Side-chain swaps in an antibody Fv against a bacterial FeS cluster biogenesis protein

The target is a bacterial FeS cluster biogenesis domain-containing protein: MIEVTETAAQAVMTSAASNECEGMALRIAARREADSGIQYQMGFDDPREGDAAFESNGVTVVVDPLSRPLLNGLVLDFGELEGVVQFVFINPNDSQG

The starting Fv, with heavy and light chains each numbered sequentially: VH: QVQLVQSGAEVKKPGSSVKVSCKASGGTFKNLAISWVRQAPGQGLEWMGWIIASGGTTNYAQKFQGRVIITADESSNTAYMELNSLKSEDTAVYYCAKTKPGPDSSTGALINFYFDIWGQGTMVTVSS VL: DIVLTQTPLSLPVSLGDQASISCRSSQSLLDSNGNTNLHWYLQKPGQSPKLLIYKVSNRASGVPDRFSGSGSGTDFTLKISRVEAEDLGVYFCSQGLDQSSITFGAGTKLELK

Here is the predicted structure of the unmutated complex.
Amino acid sequence: MIEVTETAAQAVMTSAASNECEGMALRIAARREADSGIQYQMGFDDPREGDAAFESNGVTVVVDPLSRPLLNGLVLDFGELEGVVQFVFINPNDSQG
Amino acid sequence: QVQLVQSGAEVKKPGSSVKVSCKASGGTFKNLAISWVRQAPGQGLEWMGWIIASGGTTNYAQKFQGRVIITADESSNTAYMELNSLKSEDTAVYYCAKTKPGPDSSTGALINFYFDIWGQGTMVTVSS
Amino acid sequence: DIVLTQTPLSLPVSLGDQASISCRSSQSLLDSNGNTNLHWYLQKPGQSPKLLIYKVSNRASGVPDRFSGSGSGTDFTLKISRVEAEDLGVYFCSQGLDQSSITFGAGTKLELK
């Protein structure tokens, strides 16, 4: 289960239009680091065989099989964090937040 | 295909405020990011801030923080820039421009801001 | 703030000349997506700026192929292979890496001798 907040969905749609990626899914990838933190990557992509797909607020999120256990229960938000307007990964599986 | 049409020229006294409008047509307003950029007579370009039209998230240049307010009204497809406490050095042409941000894949921060479509400009003259 | 230094500030040419305009950044403009956030605009007399080149070398829609951009790191160049009258005006480089401090070079005026 992955949730995208309304504000994040609006930012995703603005970014997709700006990058000629309208209609593409949002790919979120995650890898566990040695210090128990999670490193994220995000980008626009088409769904691939083996992906899990989640729809939230009109955004389709795709996740590869290796990332899925690390992203279960993720909420993708959007706003200012530490002075930077950015996508915010709120993840119960992440010790660093 | 998106066009940006700005409100007309303004003459203002020092200490007053100005609110310039920027109406988008020929495309989808809700998917736009809009910046405001000004140009004093005979000078270069100075970025003031941007807004994501949907949701209203803004970012302002440090120089204008506290004096500038950028807003968007989705129902009228119009963005606004209000500049308060005007001084003679605020005399400039004010442009709105369509801005094309995207996320940094590693951090999720919005990056890569450039302006592909510009409004016609609004001259604001501040004279005592 | 990221400072962009353009040279020259004035570039007198004859029609048909090759023209070259330099922009130097106070720091790298490379982002983690692999894009370099350096852009070029042309402002013709009495007009709004128009996007010419984005991300160093990509021509905006409708921009003739006589315009080319190049560079890496902190040093960037805009070239016009054969200057036409419609190319006259002021050229600005800009960086869009810093979301809170988008900046422009001072401009290069391309004008007839």

All structures and effects on binding described here come from computation, and none has been measured.

1. Heavy D104R, in CDR-H3, gives a large predicted loss. Heavy Asp104 only grazes target Met42, and with arginine the antibody cannot be placed reliably. The reversed charge or longer side chain may be responsible, but so faint a contact does not explain the result.

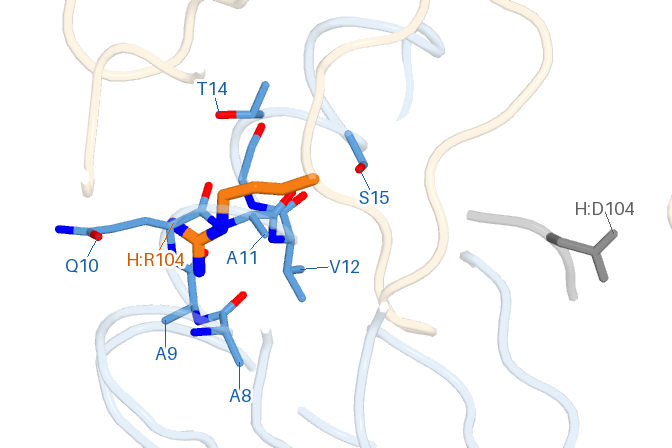
Heavy D104R laid onto the earlier pose near target Ala8 to Ser15, with the old side chain gray, the new one orange and target residues blue. These views use one predicted model apiece and draw its polar contacts as dashes; the text follows the consensus of the predictions, so the two can differ.

2. The CDR-H2 swap heavy T57K is expected to hurt badly. Heavy Thr57 rests against target Phe78 and Val85, while the variant has no dependable docking. A long, charged lysine is probably a poor match for these hydrophobic strand residues.

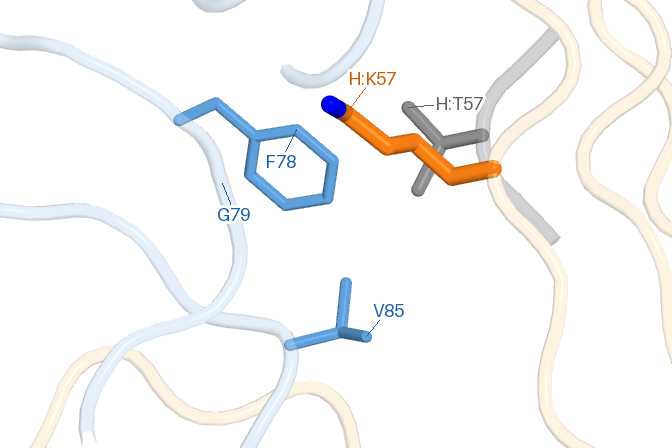
Heavy T57K beside target Phe78, Gly79 and Val85.

3. Combining heavy G108F and L110F in CDR-H3 with light Q99E in CDR-L3 brings a large predicted loss. In the parent sequence, heavy Gly108 and Leu110 make backbone-to-backbone hydrogen bonds with target Phe87 and Val85, respectively, and the leucine also touches target Phe78. Light Gln99 lies against target Val84 and Val85 and bonds to the latter's backbone. Added bulk or charge could upset this strand pairing, but the variant's placement is uncertain and no single swap can be blamed.

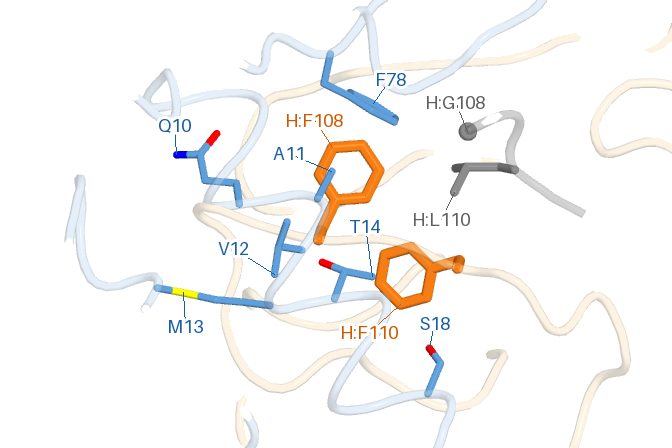
Heavy L110F and G108F laid onto the earlier pose, near target Gln10 to Thr14, Ser18 and Phe78.

4. Heavy N31S, heavy P103F and light Q99Y together are expected to hurt greatly. Before the swaps, heavy Asn31 in CDR-H1 skims the target helix, heavy Pro103 in CDR-H3 sits on target Met42 and Phe87, and light Gln99 holds the backbone of target Val85. No trustworthy complex emerges afterward, so there are no new contacts to interpret.

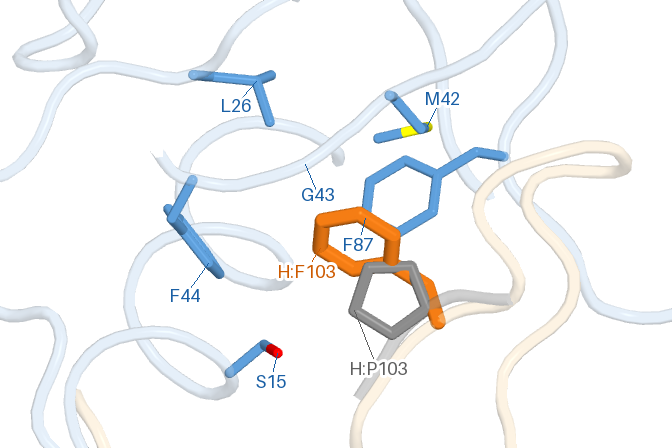
Heavy P103F among target Ser15, Leu26, Met42, Gly43, Phe44 and Phe87.

5. On its own, heavy P103F is a predicted gain. The phenylalanine keeps proline's contacts with target Met42 and Phe87 and also reaches Ser15, Gly43 and Phe44, apparently filling a largely hydrophobic pocket between helix and strands. Elsewhere, heavy Asn31 settles against target Met13, and the heavy Gly55 backbone bonds to target Gln10. The previous loss therefore seems to involve one or both of the accompanying swaps. This variant becomes the parent sequence.

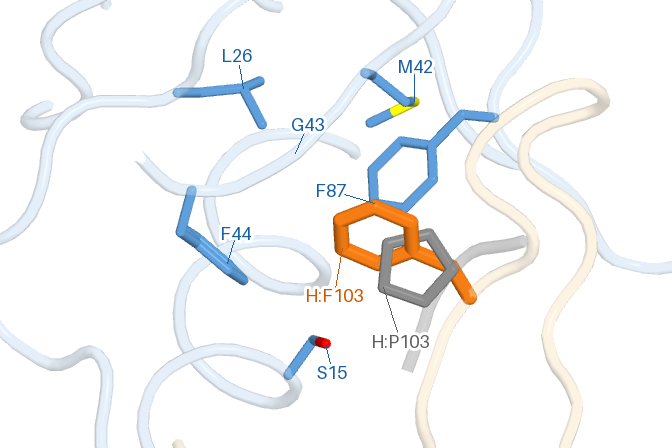
Heavy P103F with target Ser15, Leu26, Met42 to Phe44 and Phe87.

6. Heavy S54I, in CDR-H2, is expected to hurt. Serine and isoleucine both lean on target Gln10, so the larger side chain finds no new partner. Meanwhile the hydrogen bond from heavy Gly55 to that glutamine disappears, which may account for the loss in this setting.

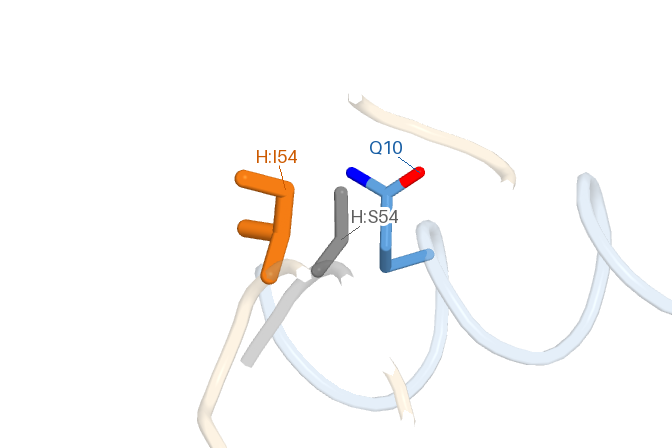
Heavy S54I next to target Gln10.

7. With heavy N31S, F103V and S105L, the predicted loss is large. Heavy Val103 reaches only target Phe87, and the heavy Pro101 backbone loses its bond to target Asn19. Heavy Ser31 trades packing against target Met13 for a backbone hydrogen bond to Thr14, while heavy Leu105 keeps serine's backbone pairing with target Met42. An underfilled pocket is a plausible cause, though the swaps are not separated.

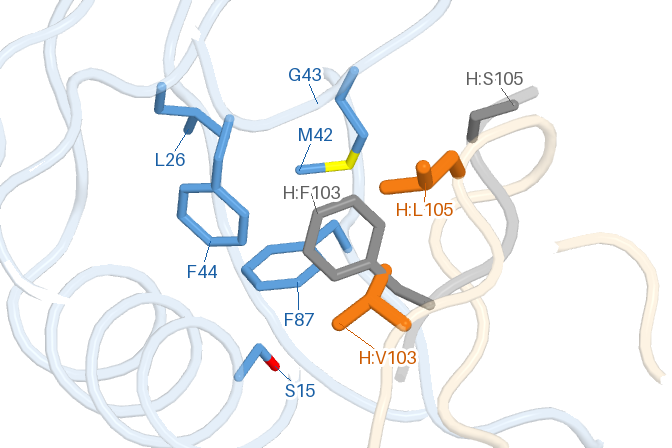
Heavy F103V and S105L with target Ser15, Leu26, Met42 to Phe44 and Phe87.

8. Heavy S54I, P101M and S106N yield a large predicted gain. In CDR-H3, heavy Met101 retains proline's backbone bond to target Asn19, adds one to Ser18 and lies against Thr14. Unlike proline, methionine has a backbone NH and allows more flexibility, which may help the loop fit the helix. Heavy Asn106 hydrogen-bonds to target Gln41, which serine only brushed, and heavy Ile54 stays on target Gln10. Since S54I alone was unfavorable, the benefit probably involves the CDR-H3 swaps. All three pass into the parent sequence.

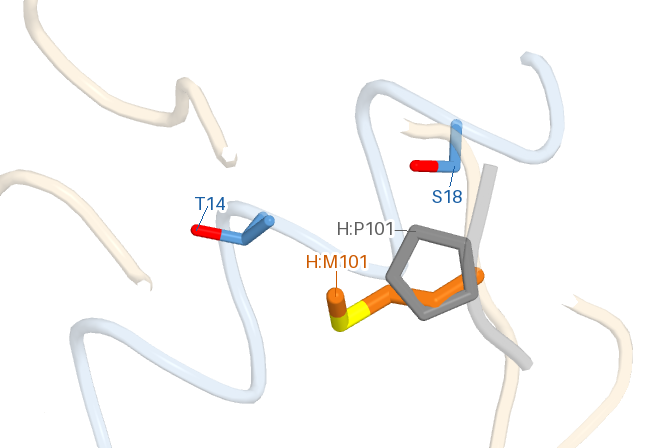
Heavy P101M beside target Thr14 and Ser18.

9. The variant with heavy I54S, N106I and N112D is predicted to be about neutral, so the parent sequence stands. Heavy Ser54 still meets target Gln10, heavy Ile106 replaces the hydrogen bond to target Gln41 with packing, and heavy position 112 has no lasting target contact either way. Unless opposing effects cancel, that hydrogen bond is replaceable, which points tentatively to heavy Met101 as the source of the preceding gain.

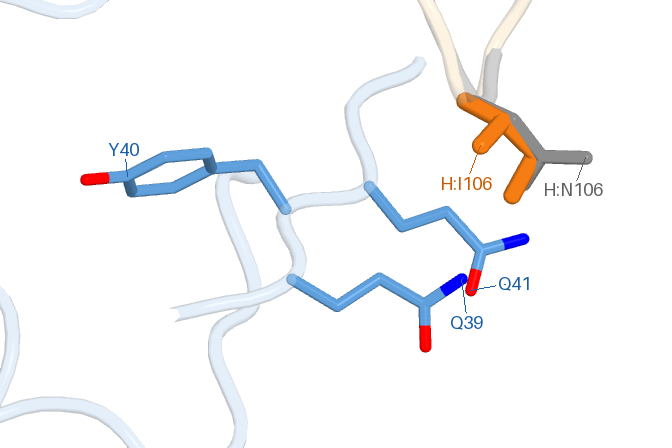
Heavy N106I alongside target Gln39, Tyr40 and Gln41.

10. Heavy T107N, in CDR-H3, is expected neither to help nor to hurt. Threonine and asparagine both merely skirt target Gln86 and Phe87, and the amide finds no hydrogen-bond partner there. The swap is not kept.

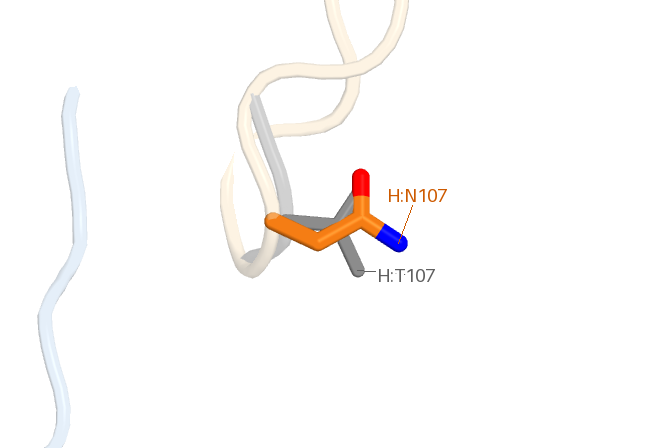
Heavy T107N, with no target residue near enough to draw.

11. Heavy T107S leaves predicted binding essentially unchanged. Serine has the same glancing contact with target Gln86 and Phe87, suggesting that threonine's methyl group contributes little. The parent sequence retains threonine.

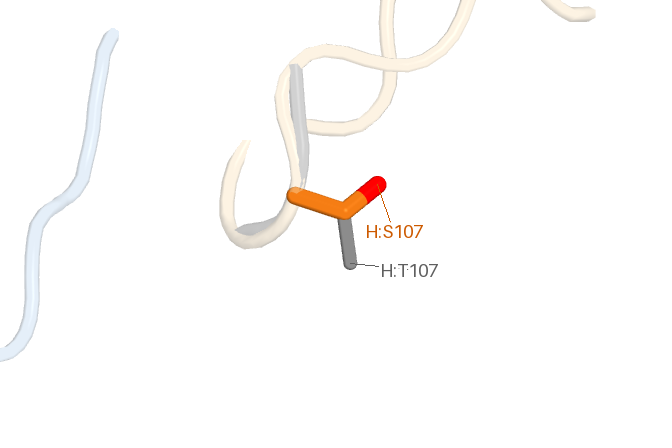
Heavy T107S, with no target residue within drawing range.

12. Heavy M101W and S105L, together with light Q99S, are expected to hurt severely. Heavy Trp101 spreads across target Ala11, Thr14, Ser15 and Phe87 but gives up the backbone bond to Ser18, while heavy Leu105 still pairs with target Met42. Heavy Ile52 gains helix contacts, and heavy Asn31 exchanges target Met13 for a bond to Glu22. On the strand, light Ser99 scarcely reaches target Val85, and heavy Leu110 loses its backbone bond to that residue. Extra packing apparently cannot make up for the lost hydrogen bonds, although each swap's share is unknown.

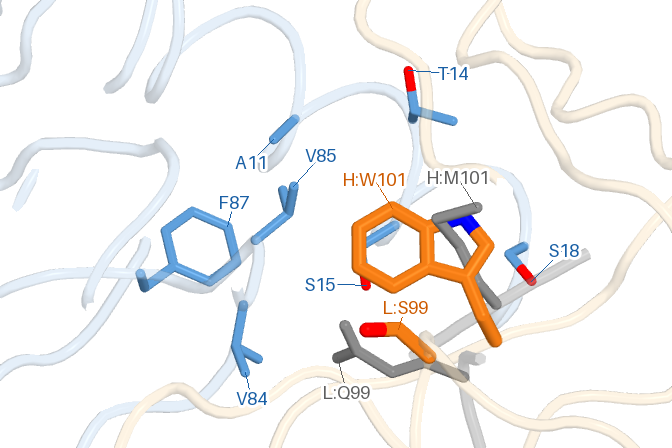
Heavy M101W and light Q99S with target Ala11, Thr14, Ser15, Ser18, Val84, Val85 and Phe87.

13. Heavy F103D produces a large predicted loss. Aspartate hydrogen-bonds to target Ser15 but abandons the ring's packing against Met42, Gly43, Phe44 and Phe87. Heavy Asn31 and Met101 also come away from target Met13 and Thr14, respectively. This isolated swap suggests that the pocket needs hydrophobic bulk, and that a hydrogen bond poorly repays the cost of burying a charge.

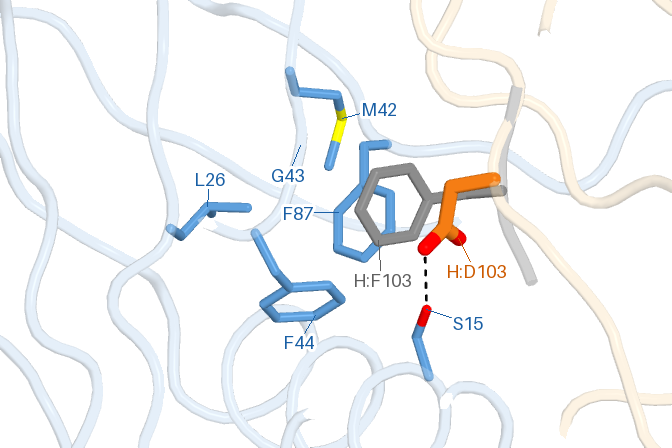
Heavy F103D among target Ser15, Leu26, Met42 to Phe44 and Phe87.

14. For heavy I54P, little change is predicted, and the parent sequence is retained. Proline rests on target Gln10 as isoleucine does. Heavy Met101 loses its packing against target Thr14 at no evident cost, so that contact may not be methionine's main contribution.

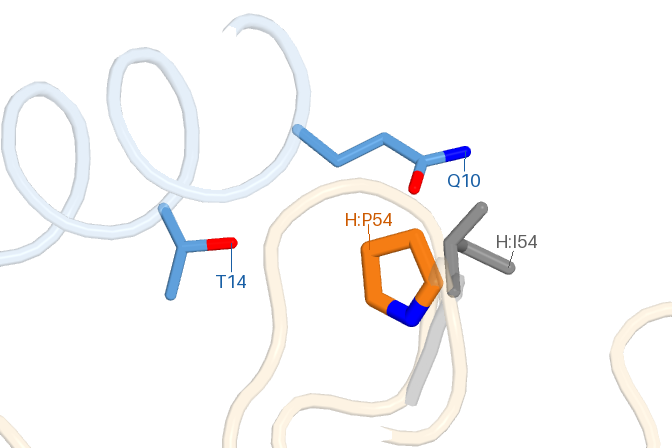
Heavy I54P near target Gln10 and Thr14.

15. The CDR-H1 swap heavy L32I is expected to make no real difference and is not carried forward. Both isomers only brush target Thr14, so moving the side chain's branch point probably alters little that the target encounters.

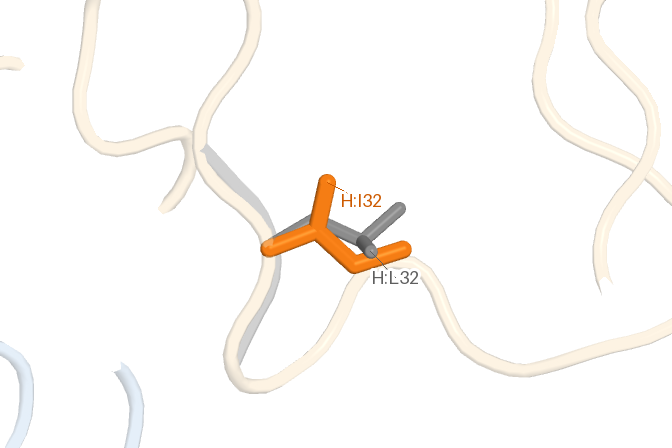
Heavy L32I, with no target residue close enough to show.

16. Heavy T107I with light K55D and Q99R amounts to a large predicted loss. Light Arg99 keeps contact with target Val84 but loses glutamine's packing and hydrogen bond at Val85. That valine also loses its contact with heavy Trp50 and its backbone pairing with heavy Leu110. Heavy Ile107 remains peripheral, and light Asp55 in CDR-L2 drops lysine's faint contact with target Asn19. Disruption around target Val85 seems the likeliest explanation, though the swaps act together.

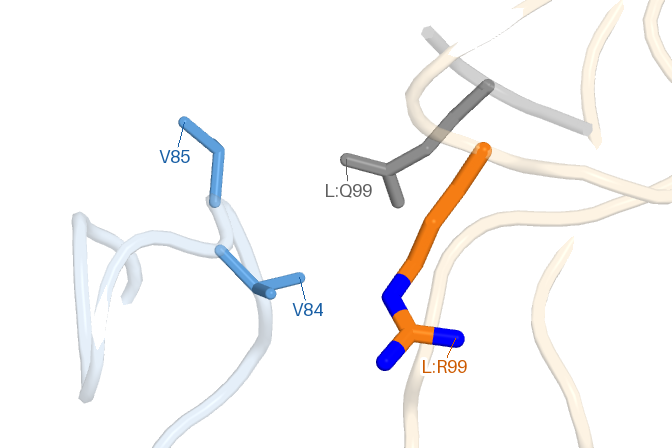
Light Q99R beside target Val84 and Val85.

17. Heavy I54R shows neither a predicted gain nor a loss, and the parent sequence stays. Arginine also lies against target Gln10, while heavy Ile52 takes over from heavy Met101 in contacting target Thr14. Tolerance of such different side chains suggests an exposed position at the rim.

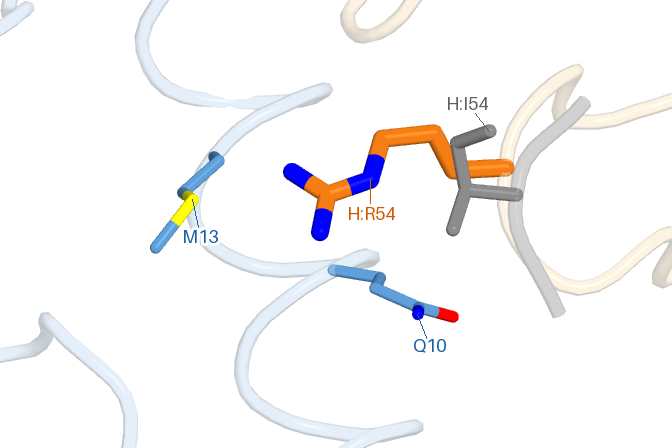
Heavy I54R with target Gln10 and Met13.

The best design is variant 8, which carries heavy S54I, P101M, P103F and S106N and shows a large predicted gain over the start: VH: QVQLVQSGAEVKKPGSSVKVSCKASGGTFKNLAISWVRQAPGQGLEWMGWIIAIGGTTNYAQKFQGRVIITADESSNTAYMELNSLKSEDTAVYYCAKTKMGFDSNTGALINFYFDIWGQGTMVTVSS VL: DIVLTQTPLSLPVSLGDQASISCRSSQSLLDSNGNTNLHWYLQKPGQSPKLLIYKVSNRASGVPDRFSGSGSGTDFTLKISRVEAEDLGVYFCSQGLDQSSITFGAGTKLELK

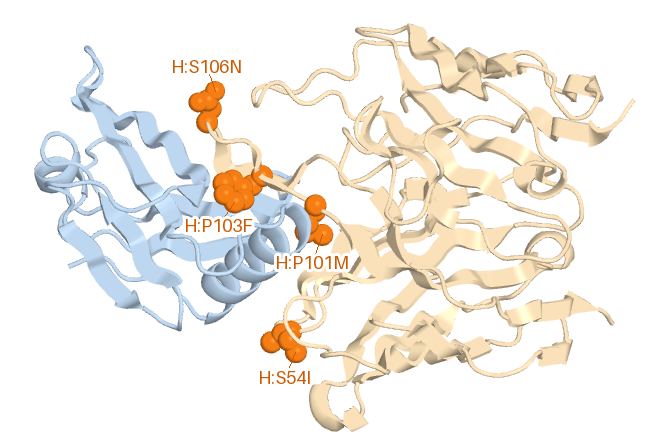
The whole final complex, with the target pale blue, the binder pale orange and side chains that differ from the start as orange spheres.

The predictions favor a binder that fills the pocket between the target's helix and strands while keeping the hydrogen bonds around it. The clearest preference is a large hydrophobic side chain at heavy 103, where phenylalanine spans target Ser15, Met42, Gly43, Phe44 and Phe87. Along the helix, the favored design has heavy Lys100 on target Ser18 and heavy Met101 bonding through its backbone to target Ser18 and Asn19, although methionine's benefit is never isolated.

Along the strands, the predictions favor preserving the backbone pairing of heavy Ser105, Gly108 and Leu110 with target Met42, Phe87 and Val85. Uncharged heavy Trp50, Ile52 and Thr57 cover the patch formed by target Phe78 and Val85. Light Gln99 seems to have the length and amide needed to reach the target Val85 backbone: every variant replacing it is expected to hurt greatly, though each carries other swaps too.

Heavy 32 and 107 tolerate conservative swaps, heavy 106 appears to accept either polar or nonpolar contact, and heavy 54 accepts varied side chains in the final background. The predictions argue against a small or charged residue at heavy 103, lysine at heavy 57, arginine at heavy 104, and extra packing that comes at the expense of the hydrogen bonds to target Val85.